Biochemist: Which surface of the target, the toxin CcdB, does this nanobody cover? Here are the sequences.

Target: MAQYDVYEHPGERLRAEYPFVIDLQADLLSSFDTRVIVPLRRAELLPAIKRLNPSFTVDGIKVVLVPTEIVAIRRNLLGPPVTSLAKEHFAITAALDLMLTGI

Starting binder: DVQLVESGGGLVQAGGSLRLSCAASGFNSNTLYLYWGRQAPGKGREWVSFIELSSGRIAYASSVKGRFTISRDNAKNTLYLQMNNLKPEDTALYYCAKTEETDTGLERSWGQGTQVTVSS

In silico complex, binder last:
């Protein structure tokens, strides 16, 4: 498991709206029992704010990052990764920076 | 163009056992995870058990822990799932899968699956 790995959302009830989560925990912190995740919401369900909610396609589904719903979960709730969004790190980092700092 | 072929499914009474096999002609040095998933009628897919190949780490979904055992035979490129003490809620299409590192990131591949039906 690595930073920017994407997983099926661990909550079965939430998968209809939030099909995936993305792991944003830095690889240097991989010994922890928890991971910091951000949900990926179906793009049609959220009017996206530019820079805050960048969009991606995961497993054929258009989704947006929802940094304001960041949460820590136990690592044993995460299955095998679906894909990686490491190549999108600039957009993801910019969204987190906007959320945390306003700039 | 990966060929994952599952076998060993069938009809079994509750409390019984089955062993699933997955022949995988396409395992290679880019393969990171081998796993079993399942899909019950009218439900989404869920992971059952996996092996992380770099570490040998094995994990189980809580619903099957203690009853199911994942293993592999590297010489035969075969992944196994031993299923014991089967329950009617284990009824599902079981598929094997892999996750590989590619130029564009990670990609998942699955077989067509083998049906497991557990009668009460």
């Amino acid at each position: 498991m690595a930073q920017y790995d994407v997983y099926e959302h661990p909550g079965e009830r939430l998968r209809a709206e939030y099909p995936f989560v993305i792991d944003l925990q830095a690889d240097l912190l991989s010994s922890f029992d928890t991971r910091v995740i951000v949900p990926l919401r179906r793009a049609e369900l959220l009017p996206a704010i530019k820079r805050l909610n960048p969009s991606f396609t995961v497993d054929g589904i258009k989704v947006v990052l929802v940094p304001t719903e960041i949460v820590a979960i136990r690592r044993n709730l995460l299955g095998p990764p679906v894909t990686s969004l490491a190549k999108e790190h600039f957009a993801i980092t910019a969204a987190l920076d906007l959320m945390l700092t306003g700039i | 163009d990966v060929q994952l072929v599952e076998s060993g499914g069938g009809l079994v009474q509750a409390g019984g056992s089955l062993r699933l096999s997955c022949a995988a002609s396409g395992f290679n040095s880019n393969t990171l995870y081998l796993y079993w998933g399942r899909q019950a009628p009218g439900k989404g897919r869920e992971w059952v058990s996996f092996i992380e190949l770099s570490s040998g780490r094995i994990a189980y979904a809580s619903s099957v822990k203690g009853r199911f055992t994942i293993s592999r035979d590297n010489a035969k490129n075969t992944l196994y799932l031993q299923m014991n003490n089967l329950k009617p809620e284990d009824t599902a299409l079981y598929y094997c899968a892999k996750t590989e590192e590619t130029d564009t990131g990670l990609e998942r591949s699955w077989g067509q699956g083998t049906q497991v039906t557990v009668s009460s």

Structural biologist: It covers the target's N-terminus, the loop holding Gly79, Pro80 and Pro81, and the following strand, with helical Arg75 alongside. Structures and binding changes alike are computed here, not measured. Numbering runs sequentially along each chain, without an antibody scheme. Each round alters the best design so far, the template.

Biochemist: Do methionine in place of Tyr33 and tyrosine in place of Glu107 make the binder less effective?

Structural biologist: Yes, far less, by prediction. Tyr33, in CDR1, rests against target Pro80 and Pro81 and hydrogen-bonds to the Met1 backbone, while Glu107 has no steady partner. Methionine lacks both ring and hydroxyl, which may matter, but the variant cannot be placed reliably.

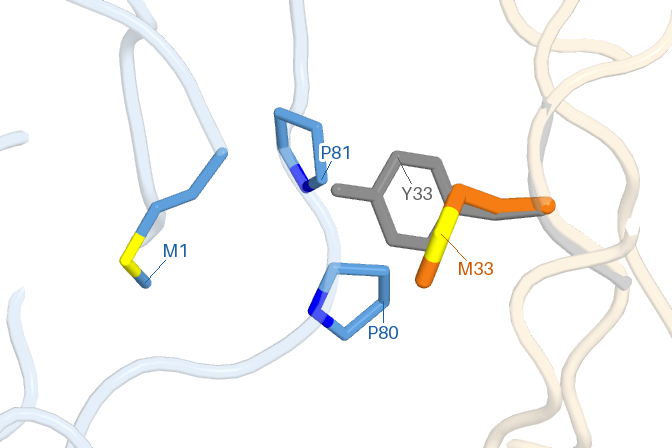
Methionine in place of Tyr33, overlaid on the template's pose near Met1, Pro80 and Pro81, with the old side chain gray, the new orange and target residues blue. The close-ups each come from a single predicted structure, whose polar contacts are dashed; some don't hold up in repeat predictions, and the text doesn't count them.

Biochemist: Is phenylalanine in place of Tyr35, with glycine in place of Arg108, a neutral change?

Structural biologist: No, it is predicted to be detrimental. Tyr35 touches target Pro80, and Arg108, in CDR3, forms salt bridges with target Glu8 and Asp59 while leaning on Val82. The new contacts are uncertain, but glycine has no side chain for either job.

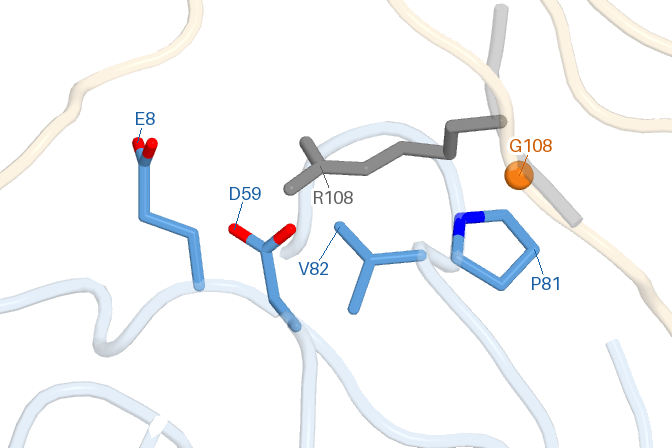
Glycine in place of Arg108, near target Glu8, Asp59 and Val82.

Biochemist: Do glutamine in place of Tyr33 and tyrosine in place of Thr104 raise, lower or preserve binding?

Structural biologist: They lower predicted binding sharply, leaving no dependable pose. Thr104 only grazes target Lys87, so I suspect position 33, where flexible, polar glutamine offers the target's prolines no aromatic face.

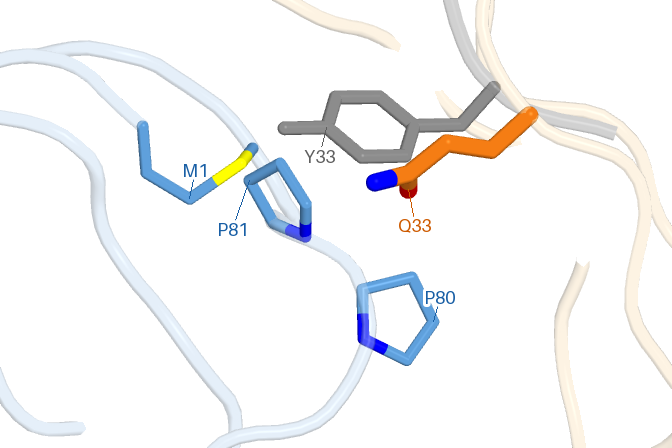
Glutamine in place of Tyr33, near target Met1, Pro80 and Pro81.

Biochemist: I'm curious whether threonine in place of Asn28 and leucine in place of Glu101 leave the target bound more firmly.

Structural biologist: No, less firmly, as modelled. Neither Asn28 in CDR1 nor Glu101 in CDR3 steadily touches the target, and the variant's placement is unclear, so the contacts don't explain this.

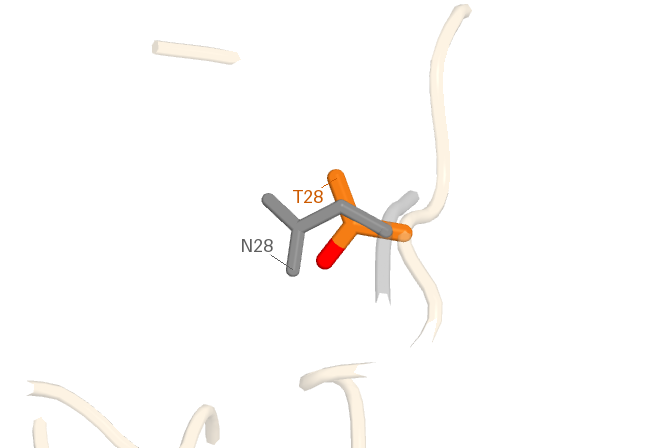
Threonine in place of Asn28, with no target residue close enough to draw.

Biochemist: Would methionine in place of Tyr33 and glutamate in place of Thr104 help or hurt?

Structural biologist: Hurt, the prediction says. The ring against the target's prolines is gone again. An acid near target Lys87 might soften the loss compared with the first round, but without a trustworthy structure that is conjecture.

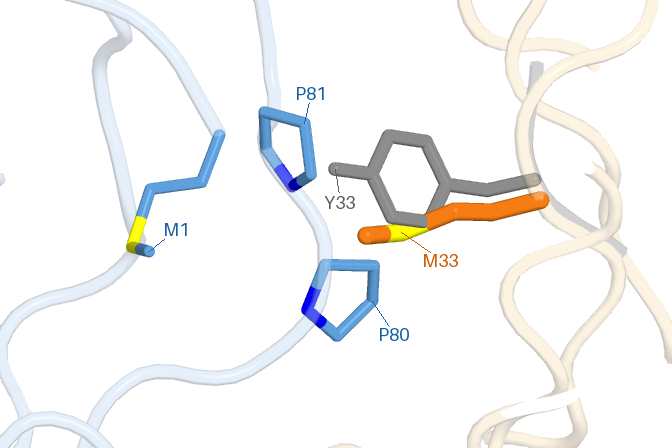
Methionine in place of Tyr33, near target Met1, Pro80 and Pro81.

Biochemist: Frankly, are leucine in place of Tyr33 and phenylalanine in place of Leu106 bad news?

Structural biologist: Yes, predicted binding suffers badly. Leu106, in CDR3, nestles against target Pro81, Thr83 and Ser84, its backbone hydrogen-bonding to Thr83. Phenylalanine may be too bulky there, though the geometry is unresolved and losing Tyr33 could suffice.

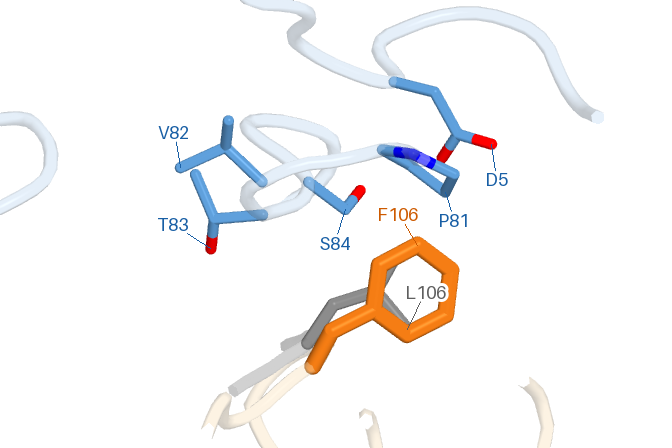
Phenylalanine in place of Leu106, near target Pro81, Thr83 and Ser84.

Biochemist: Does leucine in place of Tyr33, now with alanine in place of Glu107, make the binder less effective?

Structural biologist: Yes, much less in the model, with no settled pose. Since Glu107 has no lasting target contact, I infer that hydrophobicity alone cannot replace Tyr33's ring and hydrogen bond.

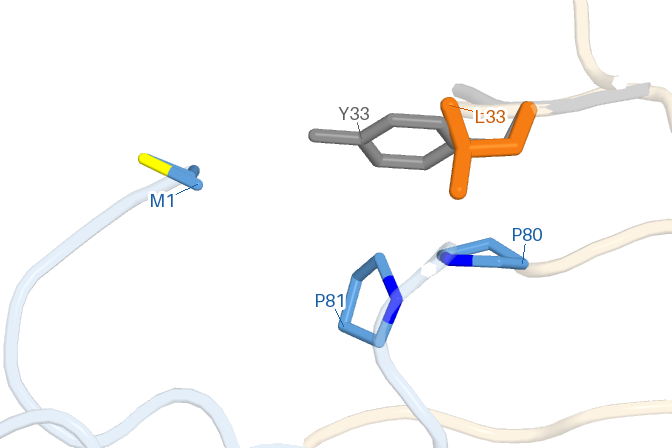
Leucine in place of Tyr33, overlaid on the template's pose near target Met1, Pro80 and Pro81.

Biochemist: Are tryptophan in place of Tyr35 and asparagine in place of Arg108 neutral for binding?

Structural biologist: No, they are computed to be harmful. The arrangement is uncertain, but tryptophan could crowd target Pro80, and short, uncharged asparagine cannot reproduce the salt bridges to target Glu8 and Asp59.

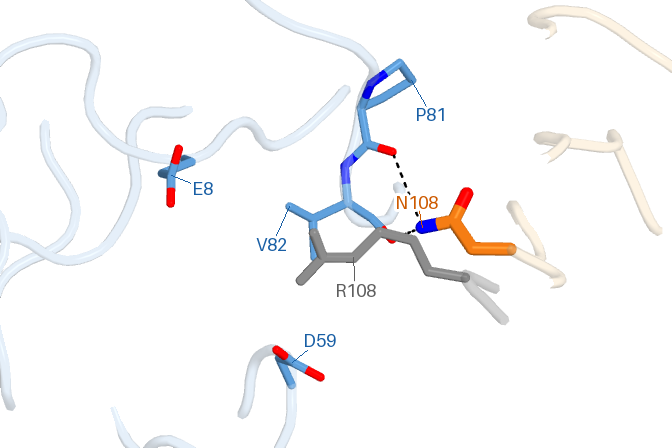
Asparagine in place of Arg108, near target Glu8, Asp59 and Val82.

Biochemist: With histidine in place of Leu106 and lysine in place of Arg108, does binding rise, fall or hold?

Structural biologist: It is expected to fall. Lysine keeps the charge but lacks arginine's broad, hydrogen-bonding tip, and polar histidine may suit target Pro81 less than leucine does. No reliable structure emerges, and either swap could be responsible.

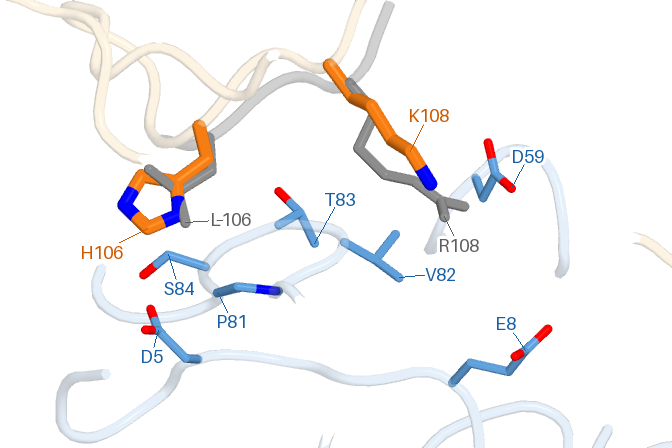
Histidine in place of Leu106 and lysine in place of Arg108, near target Glu8, Asp59 and Pro81 through Ser84.

Biochemist: I wonder whether aspartate in place of Ser55 and tyrosine in place of Arg57 hold the target more firmly.

Structural biologist: Yes, more firmly by prediction, and this becomes the template. In CDR2, Ser55 has no steady contact and Arg57 puts a positive charge beside target Arg75. After the swaps, Tyr57 lies against Arg75, while Asp55 and the binder's existing Glu52 form salt bridges with it. Turning repulsion into attraction apparently outweighs the losses elsewhere: Tyr33's contact with target Pro80, Leu106's backbone bond to target Thr83 and Arg108's bridge to target Glu8.

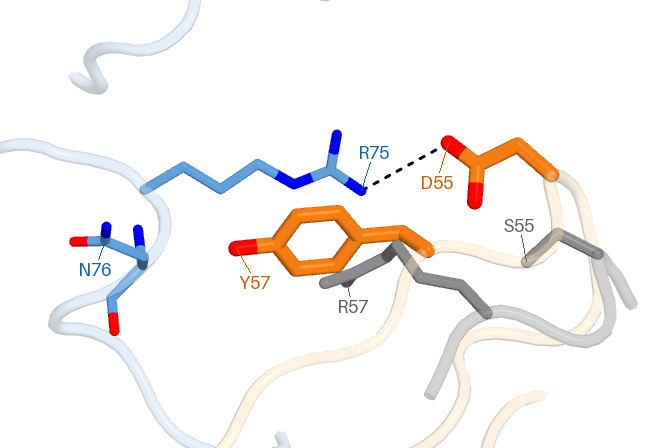
Tyrosine in place of Arg57 and aspartate in place of Ser55, near target Arg75 and Asn76.

Biochemist: Would valine in place of Thr99 and aspartate in place of Thr104 help or hurt?

Structural biologist: Help, according to the model, so both join the template. Valine skims target Pro81, as Thr99 does by this stage. Position 104 goes from no steady contact to brushing target Lys87. Charge attraction may contribute, but such faint contacts explain little.

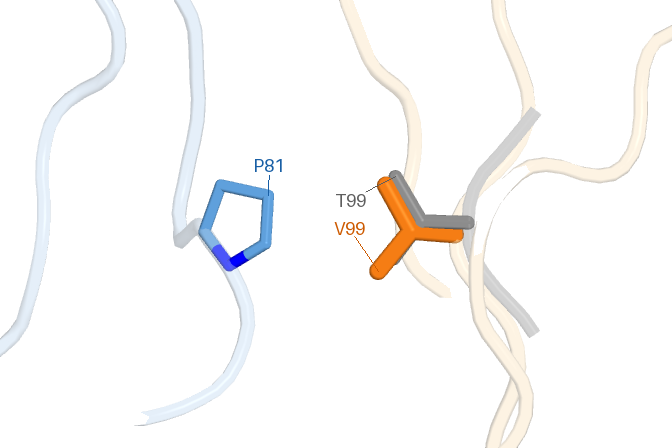
Valine in place of Thr99, near target Pro81.

Biochemist: Are valine in place of Tyr57 and phenylalanine in place of Leu106 bad news?

Structural biologist: Yes, computed binding drops steeply, with no convincing pose. Valine offers target Arg75 less surface than tyrosine does, and phenylalanine may again fit poorly against target Pro81, Thr83 and Ser84.

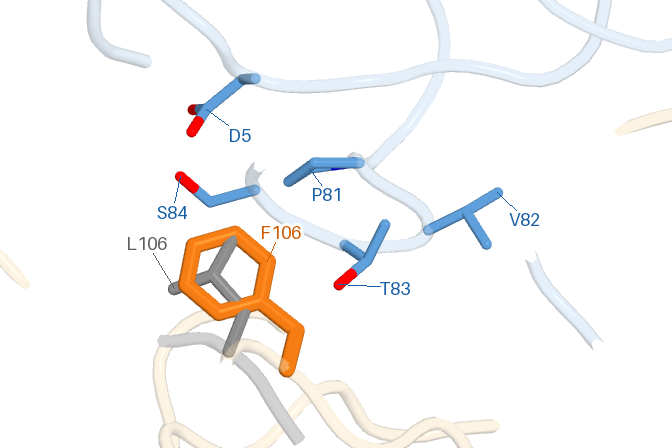
Phenylalanine in place of Leu106, near target Pro81, Thr83 and Ser84.

Biochemist: Do isoleucine in place of Tyr35 and threonine in place of Leu106 render the binder less effective?

Structural biologist: Yes, far less, as predicted. Isoleucine still touches target Pro80, but threonine trades leucine's packing for a hydrogen bond to the backbone of target Ser84. Binder Arg108 also loses its bridge to target Asp59, along with its packing and hydrogen bond at Val82. Perhaps Leu106 helps seat this stretch of CDR3.

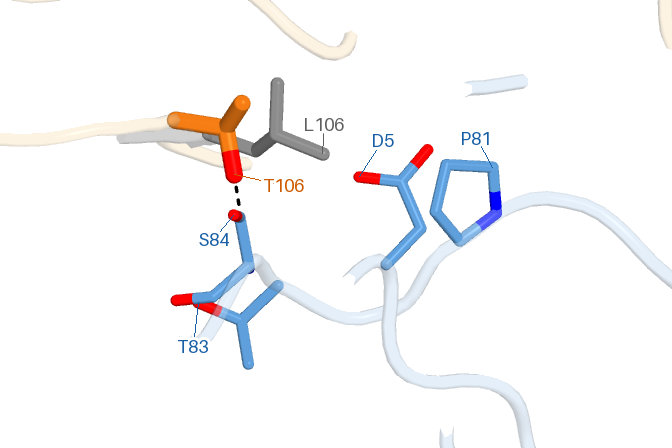
Threonine in place of Leu106, near target Pro81, Thr83 and Ser84.

Biochemist: Is glutamine in place of Asp55, with tyrosine in place of Arg108, neutral?

Structural biologist: No, the prediction is strongly unfavorable. Where the new side chains settle is unclear, but both are uncharged, so losing the salt bridges to target Arg75 and Asp59 is a likely cause.

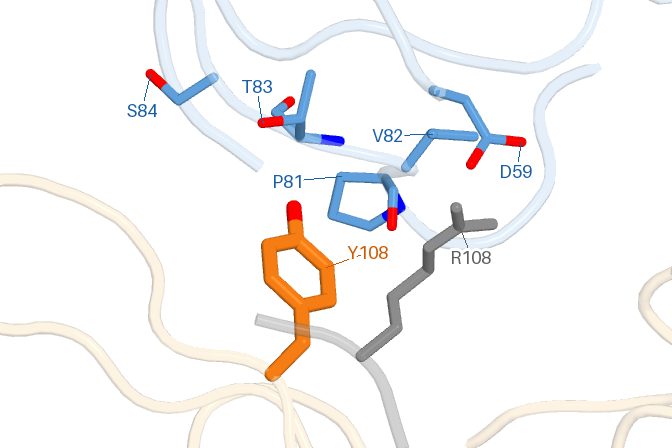
Tyrosine in place of Arg108, near target Asp59 and Pro81 through Ser84.

Biochemist: Do arginine in place of Tyr57 and valine in place of Asp104 raise, lower or preserve binding?

Structural biologist: They lower it in the model. Arginine still lies against target Arg75 but restores the like charge, and binder Glu52 and Asp55 lose their bridges to it. That probably outweighs Tyr33 regaining target Pro80. Valine, like aspartate, only grazes target Lys87.

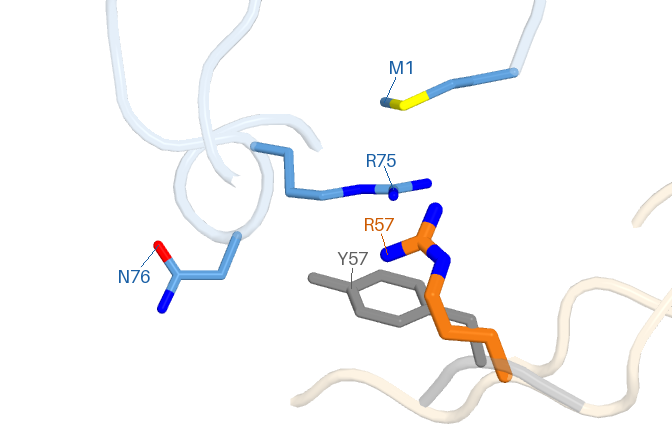
Arginine in place of Tyr57, near target Met1, Arg75 and Asn76.

Biochemist: Do tyrosine in place of Leu32 and aspartate in place of Glu52 leave the target bound more firmly than the template does?

Structural biologist: Yes, predicted binding is firmer, and both are kept. Leu32 has no steady partner, whereas Tyr32 fits against target Met1, Asp5 and Pro81, hydrogen-bonding to Asp5 and the backbones of Met1 and Ala2. Asp52 retains glutamate's links to target Met1 and Arg75. Binder Ser54 gains a hydrogen bond to the Met1 backbone, while Tyr33 loses its own and recovers target Pro80. The contacts point to Tyr32, but neither swap is tried alone.

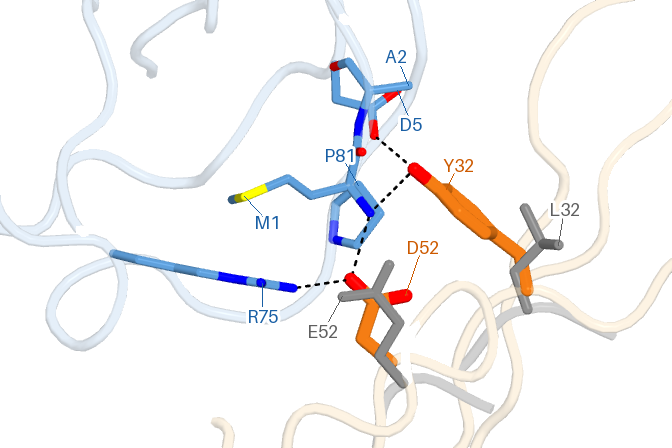
Tyrosine in place of Leu32 and aspartate in place of Glu52, near target Met1, Ala2, Asp5, Arg75 and Pro81.

Biochemist: Which design comes out best overall?

Structural biologist: This template, carrying Tyr32, Asp52, Asp55, Tyr57, Val99 and Asp104. It is predicted to bind far better than the start, with a confidently modelled interface in which Asp104 now forms a salt bridge with target Lys87.

Final binder: DVQLVESGGGLVQAGGSLRLSCAASGFNSNTYYLYWGRQAPGKGREWVSFIDLSDGYIAYASSVKGRFTISRDNAKNTLYLQMNNLKPEDTALYYCAKVEETDDGLERSWGQGTQVTVSS

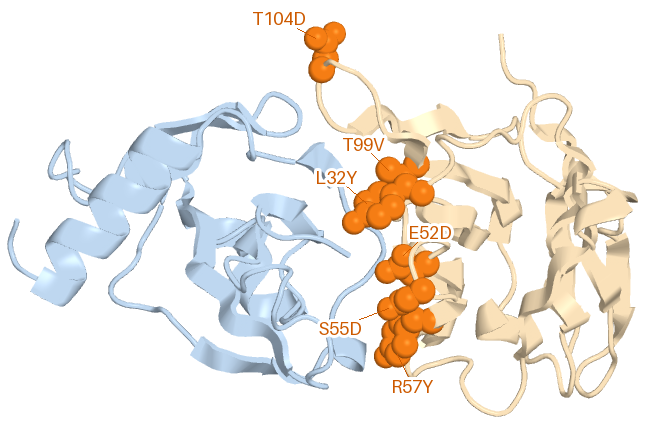
The whole final complex, target pale blue and binder pale orange, with side chains that differ from the start as orange spheres.

Biochemist: So what does this target want from a binder?

Structural biologist: The predictions favor aromatic rings over its Gly79 to Pro81 loop, supplied by binder Tyr33, Tyr35, Trp47 and Phe50, plus a hydrogen-bonding Tyr32 at its N-terminus. They favor acids at binder positions 52 and 55 and tyrosine at 57 around target Arg75. In CDR3, they favor an acid at 104 facing target Lys87, leucine at 106 against the strand, and arginine at 108 reaching target Asp59 and Val82. They argue against a positive charge beside Arg75, removing Tyr33's ring, or replacing Tyr35, Leu106 or Arg108, though with every swap paired, each preference remains an inference.